# Side-chain requirements for a minibinder against phosphomevalonate dehydratase

A site that combines nonpolar helical surface with charged loops asks a binder to shield hydrocarbon from water while satisfying the polar groups beside it. The small subunit of phosphomevalonate dehydratase from Methanocaldococcus jannaschii poses this problem to a 65-residue minibinder. All structures and binding outcomes here are computational predictions, not experimental measurements.

Target sequence: MELKGRSISKGIIEGIAIVSKKPFSFLGGVDEEGNIIDKDSDLYGQSLKGKIFVFPYGRGSTVGSYVIYGLAKRGILKGIVNKECEPIVATGAILGGIPLVDKIDIEEIKTGDRIVVDGNTGVVKILNK

Starting binder: GVDYTEVPYEDLTPAQRKQNRRIQVREMKAEAKTDPIAREFIEIYIEFLAEGAGDTEFEGIDLDQ

Computed backbone of the complex, before any changes:
Amino acid sequence: MELKGRSISKGIIEGIAIVSKKPFSFLGGVDEEGNIIDKDSDLYGQSLKGKIFVFPYGRGSTVGSYVIYGLAKRGILKGIVNKECEPIVATGAILGGIPLVDKIDIEEIKTGDRIVVDGNTGVVKILNK
Amino acid sequence: GVDYTEVPYEDLTPAQRKQNRRIQVREMKAEAKTDPIAREFIEIYIEFLAEGAGDTEFEGIDLDQ
């Protein structure tokens, strides 16, 4: 299944999706190893390590860009898919060098799906559908 | 001023989004005076606002002030 959205940050990555249905704040929501530590998150106790993170939109301060940048540079966060990408998230992904595509119907993607995020074309492909 | 960074981006009005951007640019600009990485962040942020959000208010900003 292919989903067409908007290219925000270039690059192509294939990986396993981890999906949140709720807004996410990187400041206070994830530790430096990629563990989700926000007890109010629907992903609490799970890890972003080696994953493509799918969530509707972000919230929080400019510090969120630095958190994304750090996770990307350490090879923990592999890519991002959003319903609508806010500028803070976009900036972190672009400078961190990980693909980001938004304007995607993220309800089509489930945690555990194998997906390809093509940040050059704005296409997200779900390989097991 | 008032910031709306705790409000989900989708729920912000255009005016609230511009208010957040002005505050965020001010914060990033202060950091960019002494931190080359922060300077890269604000340059990318301003470029995204212009190209991705259609907000050209911050193009040509003097990062040394």
């Amino acid at each position: 299944m292919e989903l067409k959205g908007r290219s925000i940050s270039k690059g192509i990555i294939e990986g396993i999706a981890i999906v949140s249905k709720k807004p996410f704040s990187f400041l206070g929501g994830v530790d430096e190893e990629g563990n989700i530590i926000d007890k109010d998150s629907d992903l609490y106790g799970q890890s972003l390590k080696g994953k493509i993170f799918v969530f509707p939109y972000g919230r929080g301060s400019t510090v969120g860009s630095y958190v994304i940048y750090g996770l990307a540079k350490r090879g923990i966060l592999k890519g991002i898919v959003n319903k609508e990408c806010e500028p803070i998230v976009a900036t972190g992904a672009i400078l961190g060098g990980i693909p980001l595509v938004d304007k995607i119907d993220i309800e089509e993607i489930k945690t555990g799906d194998r997906i390809v995020v093509d940040g050059n074309t704005g296409v997200v492909k779900i390989l097991n559908k | 001023g008032v910031d709306y960074t705790e409000v989900p981006y989708e729920d912000l009005t255009p005016a609230q989004r511009k208010q957040n951007r002005r505050i965020q640019v001010r914060e990033m600009k202060a950091e960019a005076k002494t931190d080359p990485i922060a300077r890269e962040f604000i340059e990318i942020y301003i470029e995204f606002l212009a190209e991705g959000a259609g907000d050209t208010e911050f193009e040509g900003i003097d990062l040394d002030q």

The binder's N-terminal loop lies along target Tyr57 to Gly60, its first helix meets target Thr62 and Glu84, and its second covers the helical surface from target Pro87 to Leu95. Each candidate is built from, and compared with, the running best, initially the starting binder.

## The helices and the loop near target Tyr57

The first candidate pairs Glu43Lys with Tyr45Phe in the second helix. Predicted affinity is about the same, and neither change is kept. Position 43 has no lasting target partner with either charge. Phe45 retains the tyrosine's contacts with target Pro87 and Thr91 and adds Ile88, suggesting that the hydroxyl is dispensable.

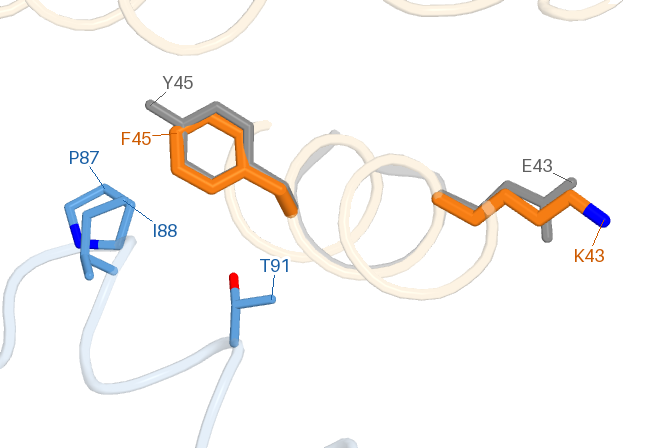
Tyr45Phe and Glu43Lys with target Pro87, Ile88 and Thr91; close-ups show old side chains in gray, new ones in orange and target residues in blue. The close-ups each come from a single predicted structure, whose polar contacts are dashed; the text follows the consensus of the predictions, so the two can differ.

Glu31Arg, in the first helix, is predicted to be harmless but offers no gain and is set aside. Unlike the glutamate, arginine hydrogen-bonds to target Thr62 and rests against Tyr66. Binder Gly52 meanwhile loses its backbone hydrogen bond to target Arg6, perhaps offsetting these additions.

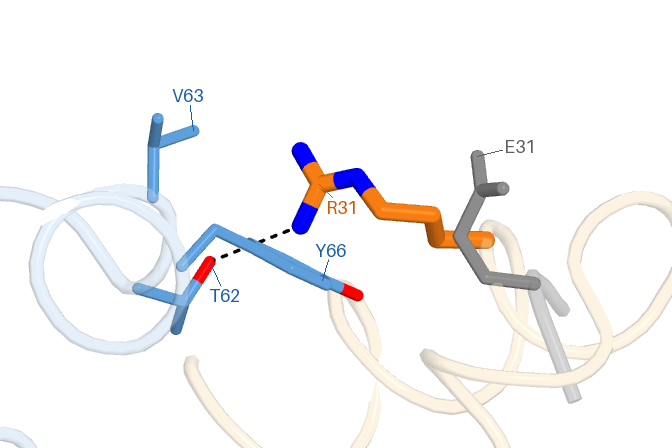
Glu31Arg with target Thr62, Val63 and Tyr66.

Glu10Gly, in the loop, is predicted to strengthen binding greatly and becomes the running best. A salt bridge to target Lys83 and most of this position's contact with Tyr57 disappear, but binder Tyr9 gains a backbone-to-backbone hydrogen bond with target Gly58. Glycine's conformational freedom plausibly lets the loop settle into this pairing.

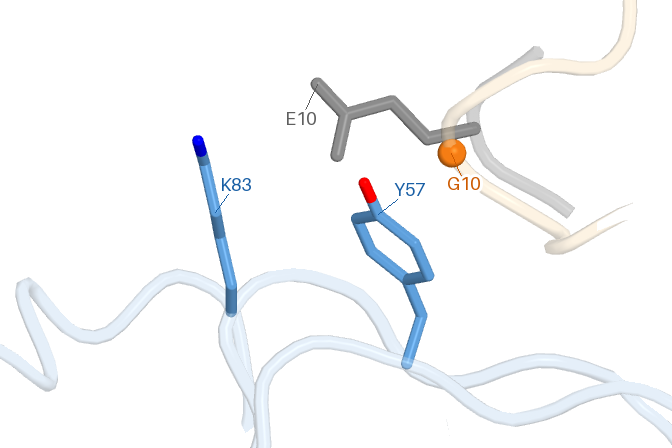
Glu10Gly with target Tyr57 and Lys83.

## The face opposite target Tyr66 and Leu95

Ile44Ala with Tyr45Phe, both in the second helix, leaves predicted affinity essentially unchanged and is not retained. Alanine meets target Leu95 in place of Thr91 and Ile94, while Phe45 picks up Thr91. Neighbouring side chains may compensate for the smaller residue.

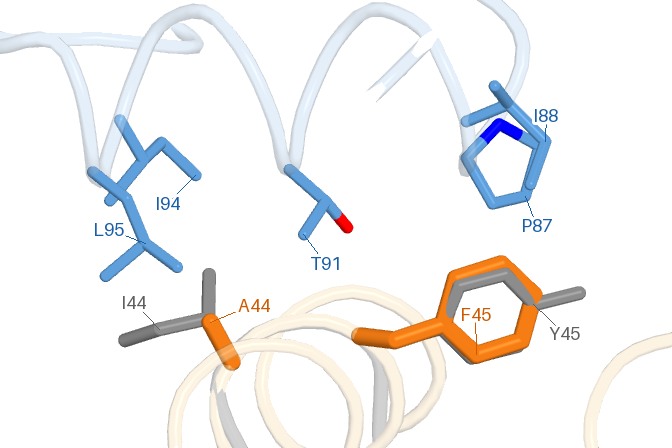
Tyr45Phe and Ile44Ala with target Pro87, Ile88, Thr91, Ile94 and Leu95.

Ala38Phe, earlier in that helix, is predicted to be neutral, so the running best stands. The ring lies against target Tyr66, which alanine only grazes, but the bond from binder Gly52 to target Arg6 is lost.

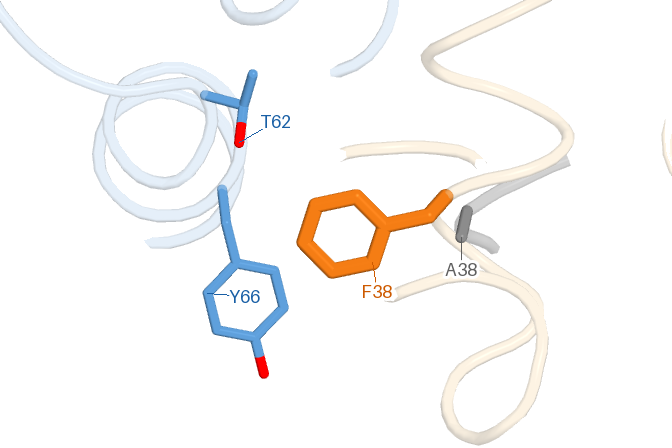
Ala38Phe with target Thr62 and Tyr66.

Combining Glu31Arg with Phe41Ala gives higher predicted affinity, and both are carried forward. Arg31 settles against target Tyr66, while position 41 surrenders its close packing with target Ser65, Tyr66, Tyr69, Thr91 and Leu95. Binder Ile44 now reaches Leu95. Removing the ring may relieve crowding, but although Glu31Arg alone is neutral in the starting binder, no candidate isolates Phe41Ala.

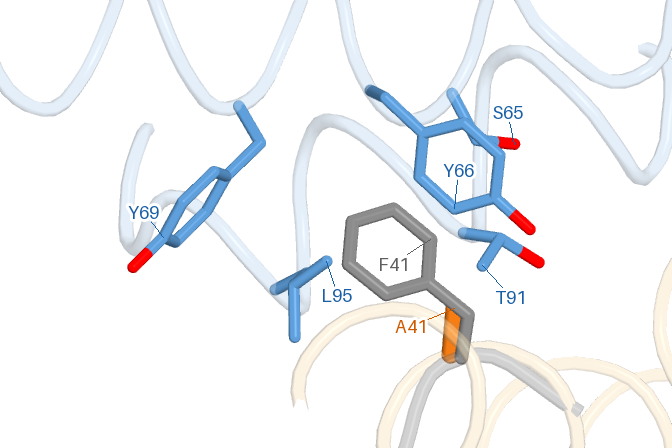
Phe41Ala with target Ser65, Tyr66, Tyr69, Thr91 and Leu95.

## The surface around target Pro87

Ile44Ala together with Phe48Gln is predicted to weaken binding severely and is discarded. In the running best, Ile44 covers target Thr91, Ile94 and Leu95, and Phe48 covers Ile8, Pro87 and Ala90. The altered binder cannot be placed reliably, so lost hydrophobic burial is an inference from the old contacts.

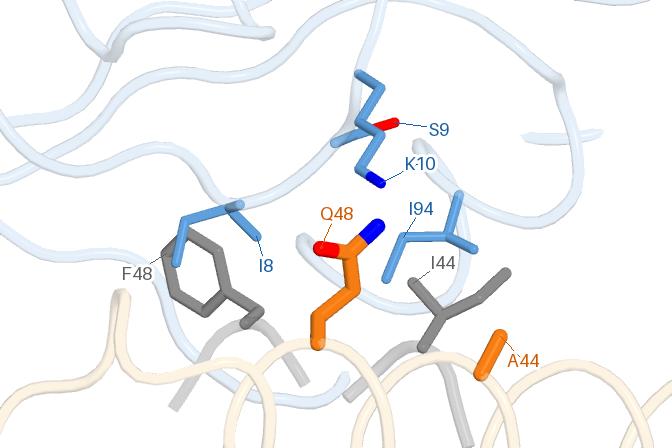
Phe48Gln and Ile44Ala, with the old binder overlaid on the new pose, beside target Ile8, Ser9, Lys10 and Ile94.

With Tyr9Asn in the loop, predicted affinity is far lower, and tyrosine stays. Tyr9 spans target Tyr57 and Glu84 through Pro87 while its backbone bonds to Gly58. The asparagine variant has no dependable binding geometry, probably because a short amide cannot fill the ring's space.

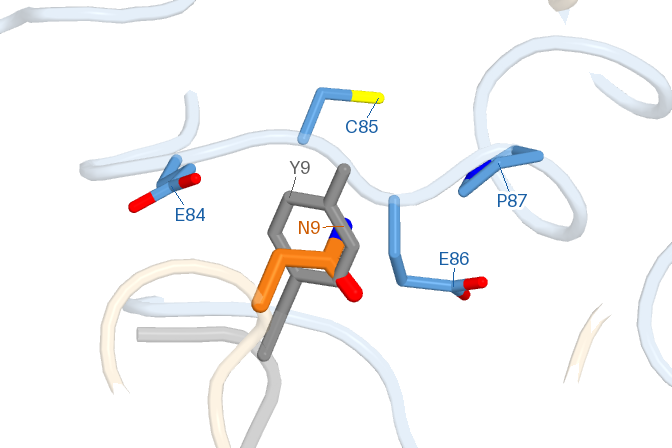
Tyr9Asn, with the old binder overlaid on the new pose, beside target Glu84, Cys85, Glu86 and Pro87.

Tyr45Gln with Phe48Ile is predicted to be very harmful and is dropped. Both original rings on the second helix touch target Pro87, with Tyr45 also reaching Ile88. Without them the binder's position is uncertain, and the effects of a polar amide and a smaller, branched hydrocarbon cannot be separated.

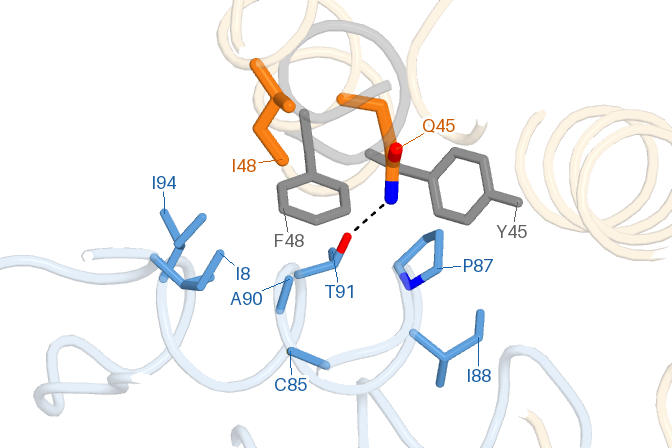
Phe48Ile and Tyr45Gln with target Ile8, Cys85, Pro87, Ile88, Ala90, Thr91 and Ile94.

Ala38Trp with Phe48Leu sharply lowers predicted affinity, leaving the running best in place. No trustworthy arrangement emerges. Tryptophan might crowd target Tyr66, which Ala38 now touches, or leucine might underfill the patch around target Pro87. Every candidate lacking Phe48 fares badly, though each carries a second change.

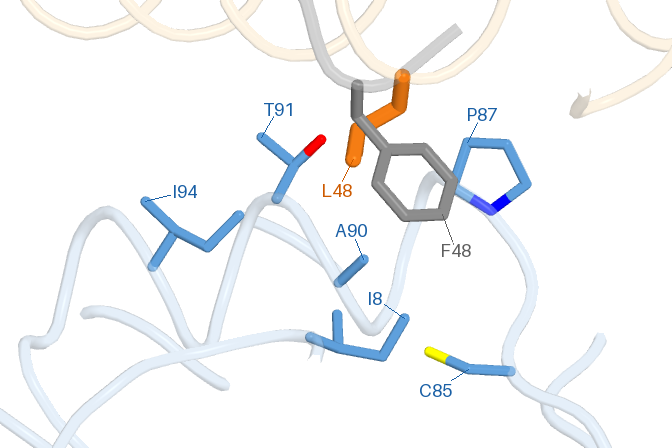
Phe48Leu with target Ile8, Cys85, Pro87, Ala90, Thr91 and Ile94.

## The polar margins

Glu6Thr, in the loop, is predicted to be harmless, but is not adopted. Glutamate's salt bridge with target Arg59 gives way to a glancing contact. That ion pair may contribute little, as is common where water competes for the charges.

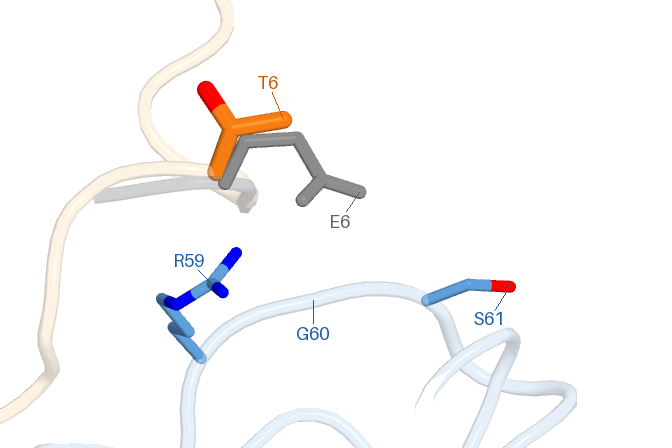
Glu6Thr with target Arg59, Gly60 and Ser61.

Asp11Glu with Gly52Asp is predicted to be helpful and becomes the running best. Either acid at loop position 11 only brushes target Tyr57, whereas Asp52, on the second helix, turns a marginal contact with target Arg6 into a salt bridge. This bridge is the likelier explanation, although neither change is tested alone.

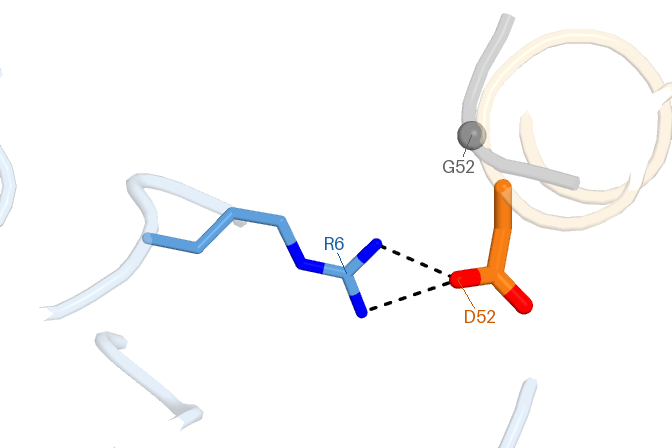
Gly52Asp with target Arg6.

Thr5Asp with Arg31Lys is predicted to weaken binding, and neither is kept. Lysine preserves the contact with target Tyr66. Asp5 keeps the backbone hydrogen bond to target Gly60 and adds packing against Gly60 and Ser61, but binder Pro8 loses target Tyr57, hinting at an unfavorable shift of the loop.

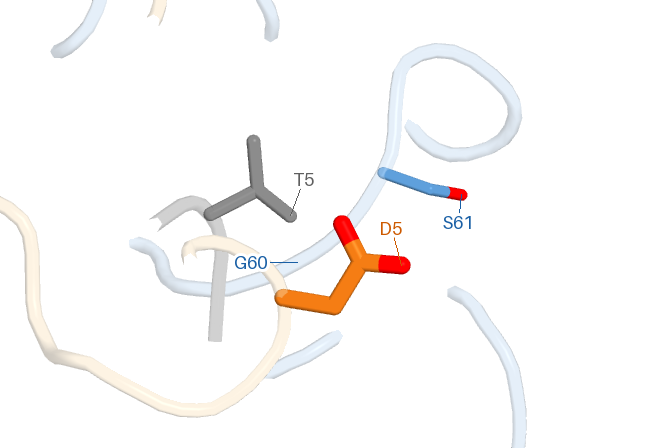
Thr5Asp with target Gly60 and Ser61.

## Helix packing and the loop at target Gly60

Leu49Ile, in the second helix, raises predicted affinity and is carried forward. Both isomers rest on target Pro87, so the contacts do not explain the gain. Branching nearer the backbone may subtly improve the fit.

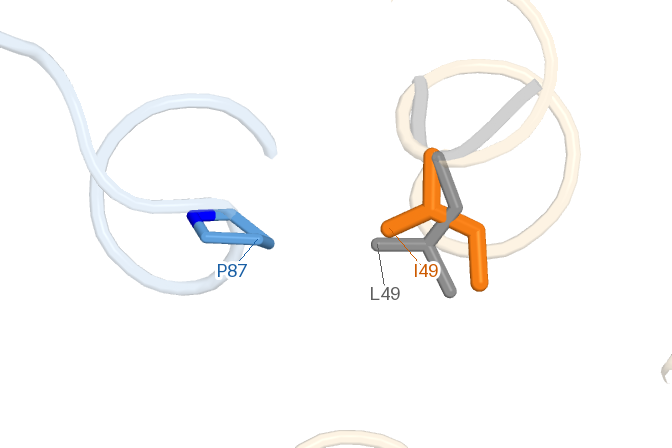
Leu49Ile with target Pro87.

Thr5Asp alone is predicted to be harmful, so threonine remains. Aspartate again keeps the backbone bond and presses against target Gly60 and Ser61, and this time binder Tyr9 loses target Tyr57. A carboxylate here may disturb the loop, which could explain the earlier paired result without any penalty from Lys31.

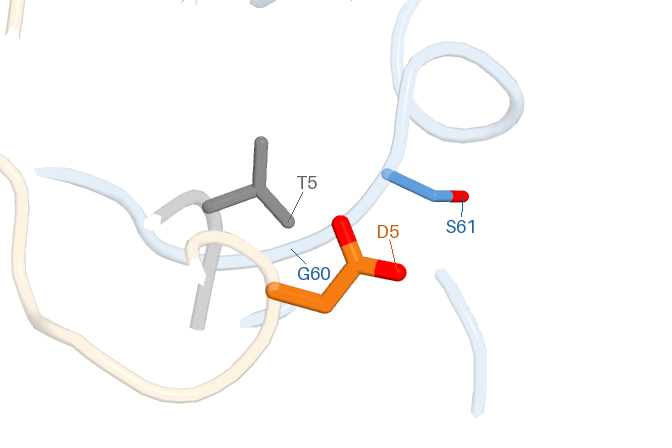
Thr5Asp beside target Gly60 and Ser61.

Ile44Ala alone gives slightly lower predicted affinity and is not kept. Alanine scarcely reaches target Thr91, Ile94 and Leu95, all of which isoleucine covers. The earlier neutral pairing with Tyr45Phe has both Phe41 and Phe45 on this surface, which may cushion the loss there.

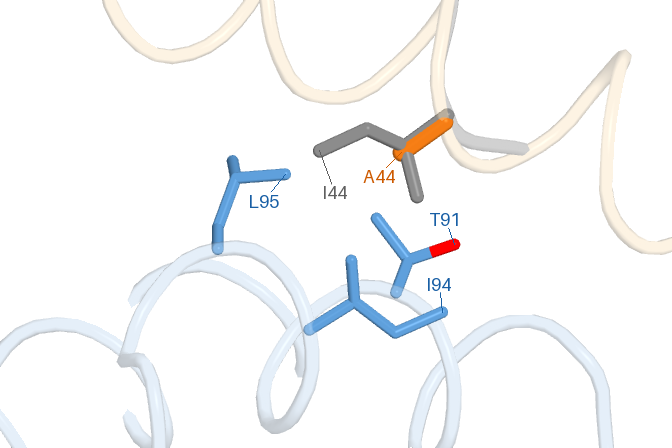
Ile44Ala with target Thr91, Ile94 and Leu95.

Met28Phe with Ile49Leu is predicted to weaken binding and is set aside. On the first helix, Phe28 extends methionine's contact with target Thr62 to Ser65, Tyr66 and Ile88, while Leu49 still meets target Pro87. Undoing the favorable change at position 49 may suffice to explain the loss, and the ring's own effect is unresolved.

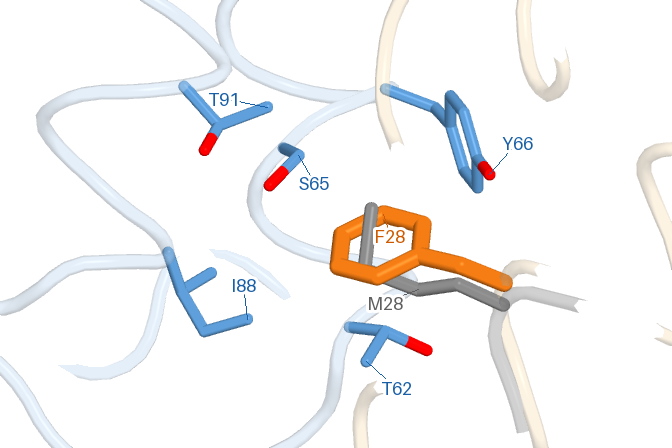
Met28Phe with target Thr62, Ser65, Tyr66, Ile88 and Thr91.

## The interface as a whole

The overall best design carries Glu10Gly, Asp11Glu, Glu31Arg, Phe41Ala, Leu49Ile and Gly52Asp. Its interface is modelled with confidence, and its predicted affinity is far higher than the starting binder's.

Final binder: GVDYTEVPYGELTPAQRKQNRRIQVREMKARAKTDPIAREAIEIYIEFIAEDAGDTEFEGIDLDQ

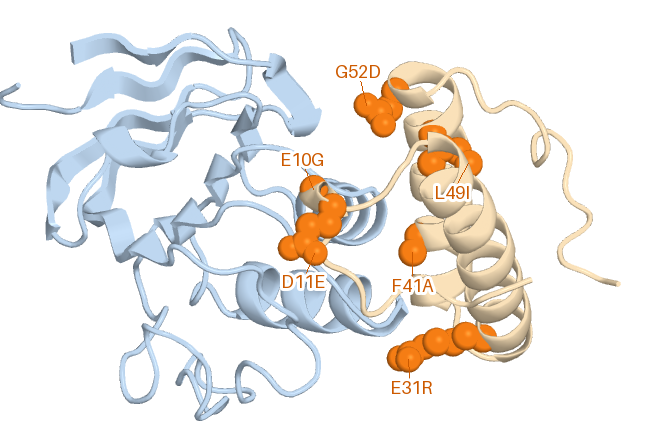
The final complex, with the target pale blue, the binder pale orange and side chains that differ from the start as orange spheres.

The predictions favor a binder that surrounds target Pro87 with aromatic and nonpolar side chains: tyrosine at position 9, a ring at 45 (tyrosine or phenylalanine), phenylalanine at 48 and isoleucine at 49, with modest support from Ile44 nearby. The evidence for positions 9 and 49 comes from single changes, and that for 45 and 48 from pairs. In the loop, they favor glycine at 10 and threonine at 5, alongside backbone hydrogen bonds to target Gly58 and Gly60. They also favor Arg31 combined with a small residue at 41 near target Tyr66, and probably an acid at 52 facing target Arg6, whereas the acid at 6 appears optional.

The predictions argue against shrinking the aromatic residues around target Pro87, placing aspartate at position 5, or keeping glutamate at 10 for its salt bridge. They give no reason to add rings at 28 or 38 simply to touch more of the target.